User: The target is small ribosomal subunit protein bS16, from the Patescibacteria group.

Target sequence: MSASIRLSMMGKKKQPIFRIVVSETRYKRDGRPAAILGTYNPNITPPKLSLDKEAFEKWVKRGAIISDGLRKILPASPKRGEPEKNI

Starting minibinder: SEEEERERLEEFKKEALELFKRHFSKIDNEMIDIYIAIVEEFLEEPDDLEDIYDIMMSFYELVKNSLEGDEDSLEILEEFKREVKELYERFKNQ

Modelled complex:
Amino acid sequence: MSASIRLSMMGKKKQPIFRIVVSETRYKRDGRPAAILGTYNPNITPPKLSLDKEAFEKWVKRGAIISDGLRKILPASPKRGEPEKNI
Amino acid sequence: SEEEERERLEEFKKEALELFKRHFSKIDNEMIDIYIAIVEEFLEEPDDLEDIYDIMMSFYELVKNSLEGDEDSLEILEEFKREVKELYERFKNQ
Repeated sequence: MSASIRLSMMGKKKQPIFRIVVSETRYKRDGRPAAILGTYNPNITPPKLSLDKEAFEKWVKRGAIISDGLRKILPASPKRGEPEKNI
Repeated sequence: SEEEERERLEEFKKEALELFKRHFSKIDNEMIDIYIAIVEEFLEEPDDLEDIYDIMMSFYELVKNSLEGDEDSLEILEEFKREVKELYERFKNQ
């Protein structure tokens, strides 16, 4: 399995919303995703992450690589002020 | 040639990303590090010069819309907008 879980941009102009997608490694940029796992809306406070956790974990268990951008928005702790950012 | 176009695209990408990081890192907003990572991801395989420019401007708008009367940050954003537009015009006219 050579796939990645990454972000895709929607609504570029005034209020971009991102999709969380699975794409094949080495797939062309404008190709269709293998799956759509959720959305991330940074335009509201707090930002809204909607993720199919079961599907996400299934893809990760199958070896999908999480992109750096997606890693930044995934919950690693339960609160704002994540330790990496509060120095 | 196609190779020359790829080199021009890669050069613009590199300079635009440098401008983005330099200006946005000055803004005191918890989302900035997240946006830098997302921009880097989106610029891995840009379609053309205009695609890069549109990505830059989308994040400009996103951050601008999140500001609440922070004149220092707004000034940084407007400088970024001017500089990236000048950069884009330079590469477009090559």

Expert: Every structure and outcome here is a model's prediction, not a laboratory measurement.

User: The first trial is A37P/E41L/E45L/E61Y. On the target, the binder's A37 touches K72, E41 hydrogen-bonds to L7, S67 and G69, E45 meets R29, and E61 grazes K13. Is predicted binding increased, decreased or unchanged?

Expert: Sharply decreased, with no reliable pose. Proline may disrupt helix 2, and leucine cannot make E41's side-chain hydrogen bonds, but no swap is isolated.

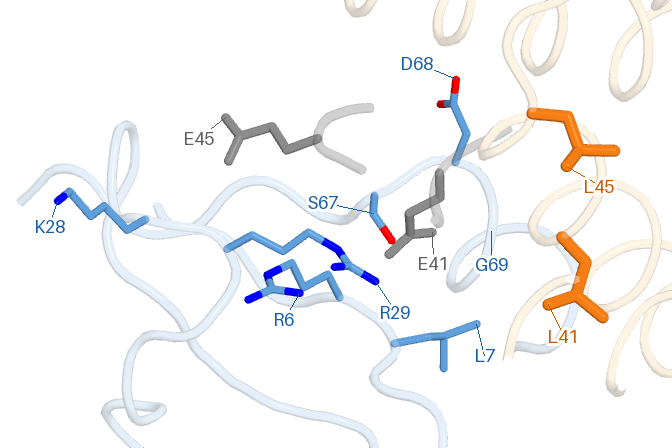
E41L and E45L overlaid on the earlier pose near target L7, R29 and S67, with old side chains gray, new ones orange and target residues blue. Dashes in these pictures mark polar contacts in a single prediction; only those that persist from model to model count as bonds in the text.

User: Tell me whether E45Y/L62I affects binding. E45 rests on the target's R29, and L62 on its P16 and P42.

Expert: It seems to: predicted binding improves, and this becomes the current lead. Y45 lies against target R26 and Y27, while I62 keeps both prolines and adds F18. Broader nonpolar contact may help, though neither swap can claim the credit alone.

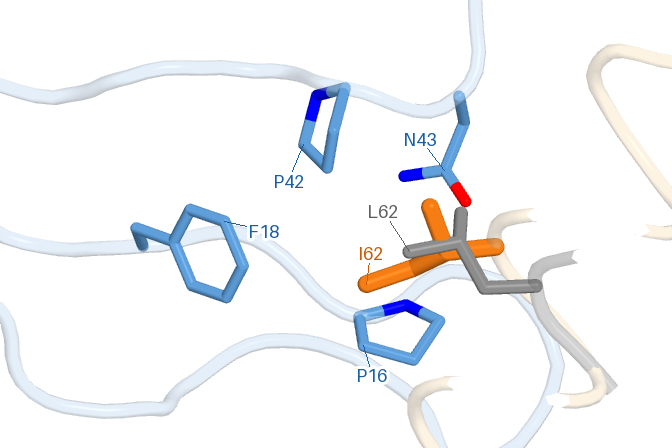
L62I beside target P16, F18 and P42.

User: Is F42K/N65Y enhancing, neutral or detrimental? F42 sits on the target's L7, M9 and F18, and N65 hydrogen-bonds to its N43 and K14 backbone.

Expert: Strongly detrimental in the prediction, leaving the placement uncertain. Putting a charge on a hydrophobic patch could be responsible, as could losing asparagine's hydrogen bonds.

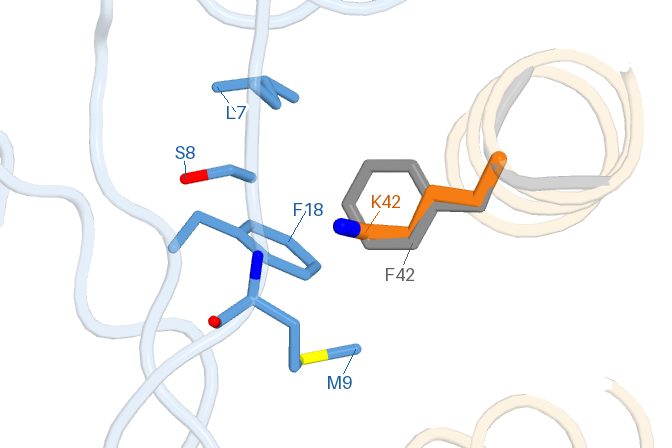
F42K overlaid on the earlier pose near target L7, M9 and F18.

User: S58, in helix 3, nestles against the target's M9 and P16. How would you classify S58G?

Expert: Predicted binding is greatly decreased. G58 only brushes target K14 and P16, the binder shifts, and helix 2 loses contacts with target G69, K72 and P42. Glycine probably leaves a gap and loosens its helix.

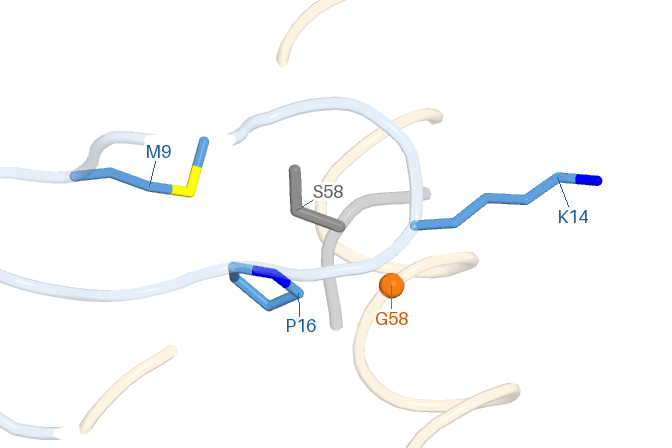
S58G beside target M9, K14 and P16.

User: Does A37L affect binding? A37, in helix 2, touches the target's K72.

Expert: It seems to: modelled binding improves, and A37L joins the current lead. Leucine reaches target D68 and G69 as well as K72, probably filling space along that helix that alanine leaves empty.

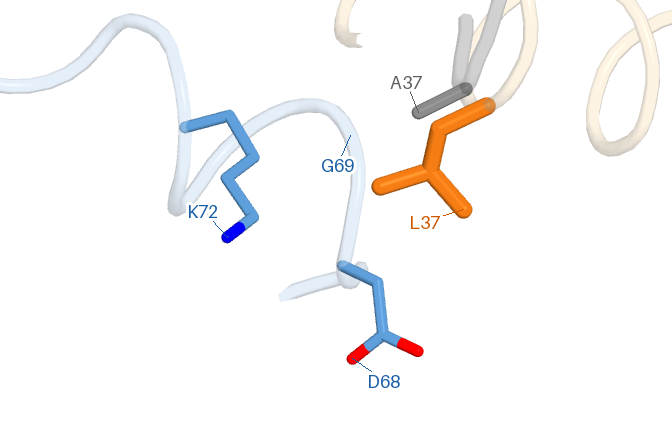
A37L beside target D68, G69 and K72.

User: What does F42Q/E89K do to affinity? F42 covers the target's L7, S8, M9 and F18, while E89 has no lasting contact.

Expert: It is predicted to be highly detrimental. Q42 hydrogen-bonds to the backbone of target L7 and M9 and still meets F18, while K89 stays unengaged. Losing the aromatic ring is the likelier cause.

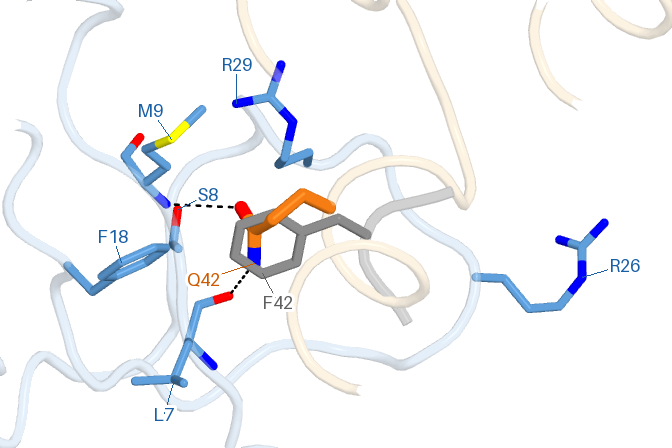
F42Q beside target L7, M9 and F18.

User: Classify F42L/S58P/N65G/E68N. On the target, F42 covers the patch around F18, S58 meets M9 and P16, N65 bonds to K14 and N43, and E68 skims T45.

Expert: Computed binding is steeply decreased, and no dependable pose emerges. Proline and glycine could both destabilize helix 3, so leucine cannot be judged separately.

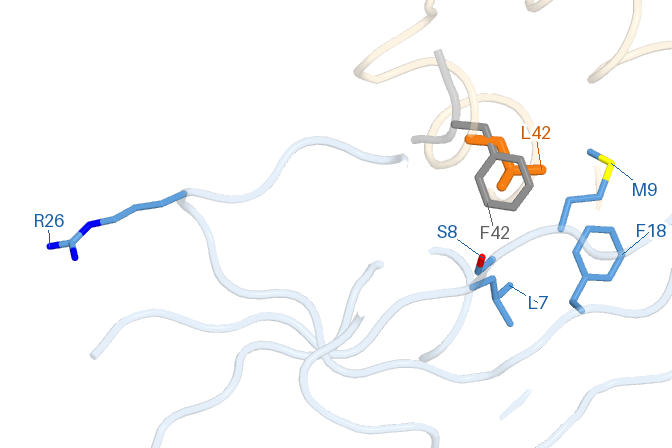
F42L beside target L7, M9 and F18.

User: Tell me whether F42Q alone matters, replacing the ring over target L7, S8, M9 and F18.

Expert: It seems to: predicted binding weakens greatly, even without E89K. Glutamine again bonds to the target backbone, and the binder's E61 loses its salt bridge to target K14. The new hydrogen bonds apparently cannot replace hydrophobic packing.

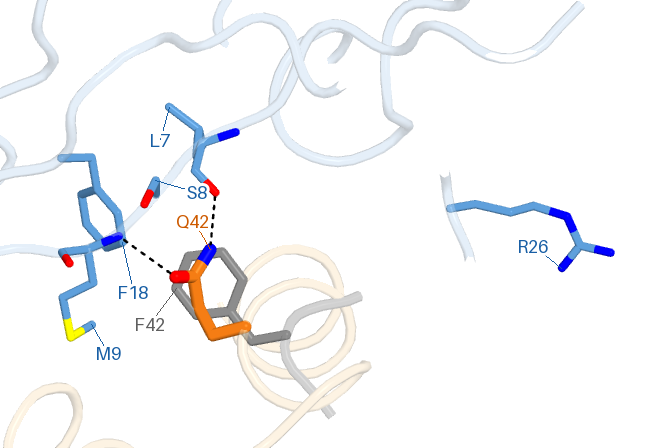
F42Q beside target L7, S8, M9 and F18.

User: S66, in helix 3, only grazes the target's P42. Is S66A enhancing, neutral or detrimental?

Expert: Severely detrimental in the model, which finds no convincing pose. So slight a contact does not explain this.

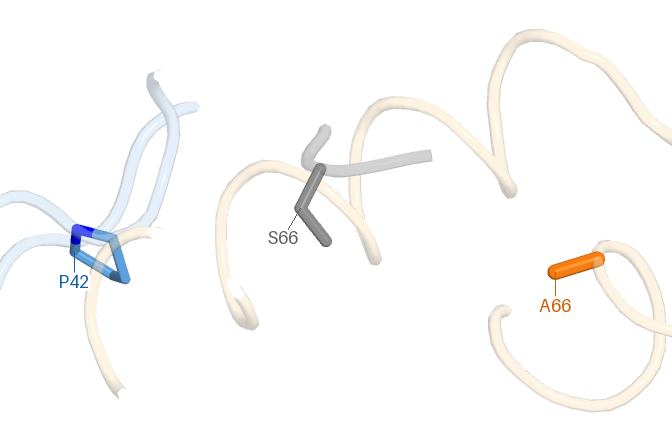
S66A overlaid on the earlier pose near target P42.

User: Does F42Y/P46G/F59W/E68Q increase or decrease binding? F42 and F59 share the target's M9 and F18, loop residue P46 has no stable contact, and E68 skims target T45.

Expert: Predicted binding is much decreased, with the arrangement unresolved. Larger rings may crowd the shared patch, or glycine may slacken the loop.

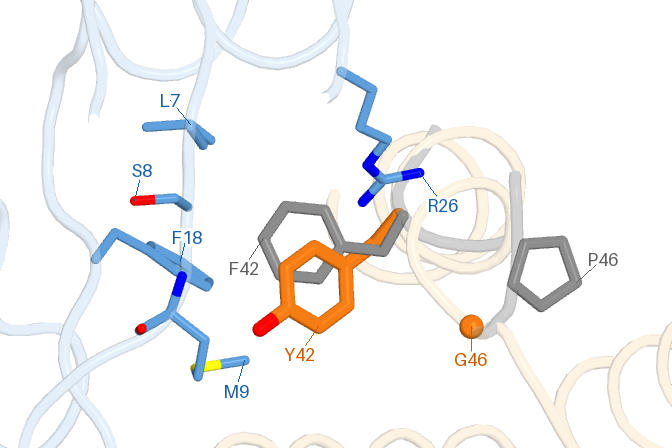
F42Y and P46G overlaid on the earlier pose near target M9, F18 and R26.

User: Does N65V affect binding? N65 leans on the target's N43 and hydrogen-bonds to it and to the K14 backbone.

Expert: It seems to: computed binding weakens markedly. Valine still touches target N43 but makes neither hydrogen bond, which suggests that the amide anchors this part of helix 3.

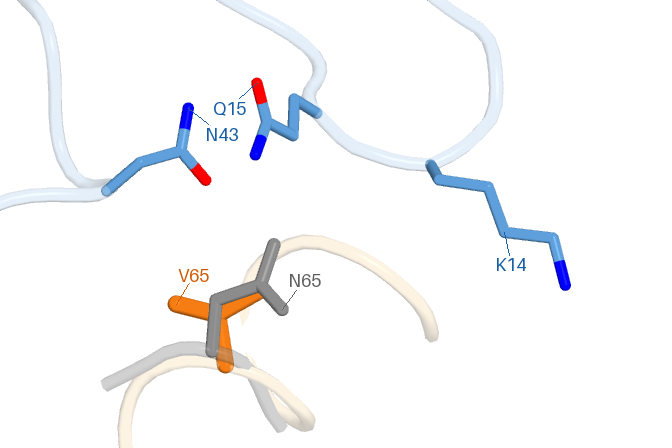
N65V beside target K14, Q15 and N43.

User: Classify M31R/I38W/S66A/S73A. On the target, M31 grazes Y40 and I73, I38 contacts L7, F18 and G69, and S66 brushes P42. S73 makes no persistent contact.

Expert: Enhancing, by the prediction, and all four swaps enter the current lead. W38 keeps isoleucine's partners, adds target Y40 and I73, and hydrogen-bonds to the G69 backbone. A66's backbone bonds to target N43 and T45, R31 remains marginal, and A73 stays unengaged.

Tryptophan filling a roomy hydrophobic site is a plausible reason, but it is not isolated. S66A fares badly alone, so its effect evidently depends on context.

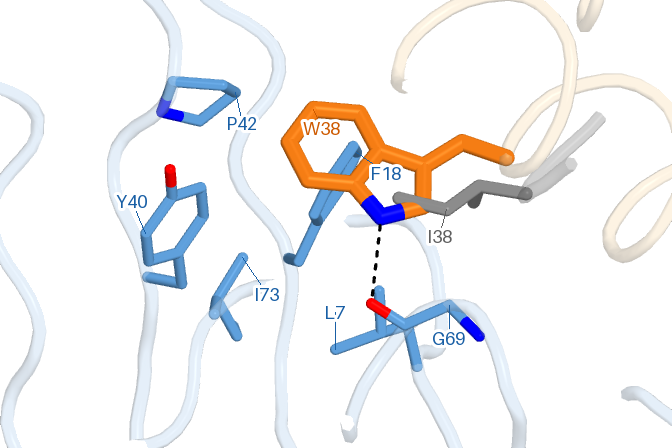
I38W beside target L7, F18, Y40, G69 and I73.

User: Is binding increased, decreased or unchanged by R31W/I34F/L37K/S58D? On the target, R31 skims P42, I44 and P47, I34 and L37 meet K72, L37 also covers D68 and G69, and S58 touches M9 and P16.

Expert: Heavily decreased in the prediction, with no trustworthy pose. K37 might repel target K72, and D58 would press a charge against nonpolar residues, though the added rings could also interfere.

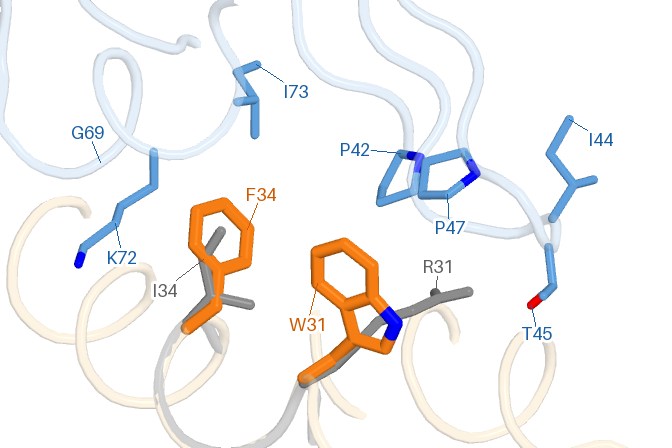
R31W and I34F overlaid on the earlier pose near target P42, P47 and K72.

User: Tell me whether R31G/E41R/E44D/E61I affects binding. R31 hardly touches the target, E41 bonds to its S67, D68 and G69, and E44 and E61 form salt bridges with its R6 and K14, respectively.

Expert: It seems to: predicted binding weakens drastically, and the pose is unsettled. Removing two acids and shortening another probably suits this positively charged target poorly, but no single swap can be blamed.

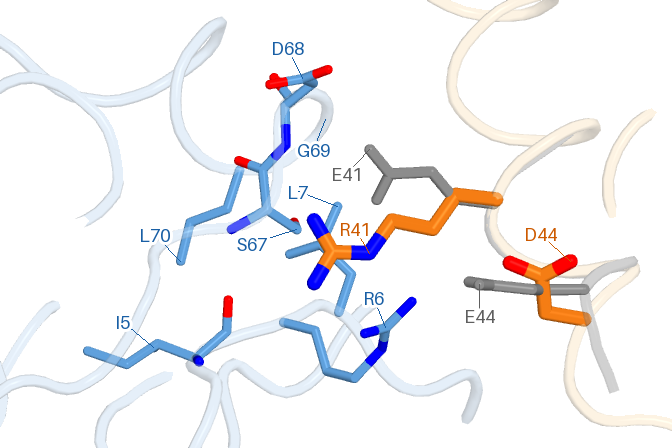
E41R and E44D overlaid on the earlier pose near target R6, S67 and G69.

User: How does F59W/E61Q affect affinity? F59 lies on the target's M9 and F18, while E61 touches its P16 and pairs with K14.

Expert: It is expected to be very detrimental, with no clear placement. Tryptophan may be too bulky here, and neutral glutamine cannot form the salt bridge. Either could be responsible.

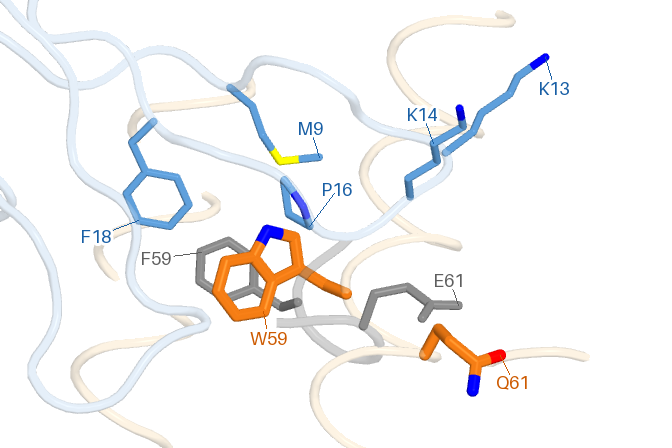
F59W and E61Q beside target M9, K14, P16 and F18.

User: Loop residue Y45 rests against the target's R26 and hydrogen-bonds to it. Classify Y45N.

Expert: Predicted binding is essentially unchanged, and the current lead keeps Y45. Asparagine makes no lasting contact, and the binder's D51 loses its salt bridge to target R29, so this edge appears to contribute little.

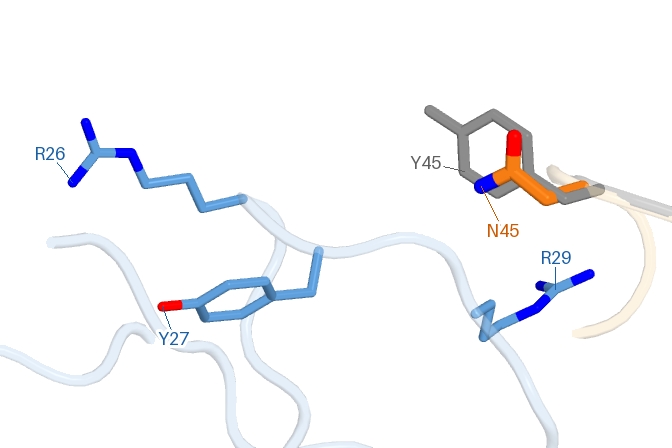
Y45N beside target R26, Y27 and R29.

User: Which design is best overall, and what does this target want?

Expert: The best carries M31R/A37L/I38W/E45Y/L62I/S66A/S73A. It has a confidently modelled interface and is predicted to bind far better than the starting design.

Final sequence: SEEEERERLEEFKKEALELFKRHFSKIDNERIDIYILWVEEFLEYPDDLEDIYDIMMSFYEIVKNALEGDEDALEILEEFKREVKELYERFKNQ

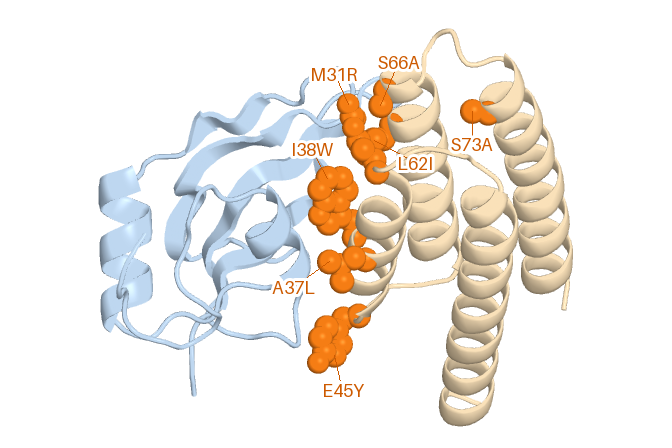
The final complex, with the target pale blue, the binder pale orange and side chains changed from the start as orange spheres.

The predictions favor a hydrophobic core of binder W38, F42, F59 and I62 around the target's F18, extending to its L7, M9 and P16, with binder L37 along the target's D68–K72 helix. Single swaps most clearly support leucine over alanine at binder position 37, phenylalanine over glutamine at 42, serine over glycine at 58, and a hydrogen-bonding asparagine at 65.

Around that core, they favor keeping the binder's E41 for hydrogen bonds and E44 and E61 for salt bridges, although that evidence comes from combined swaps. Position 45 appears tolerant. They disfavor polar replacements for F42, glycine or proline in the contacting helices and, less certainly, tryptophan at 59.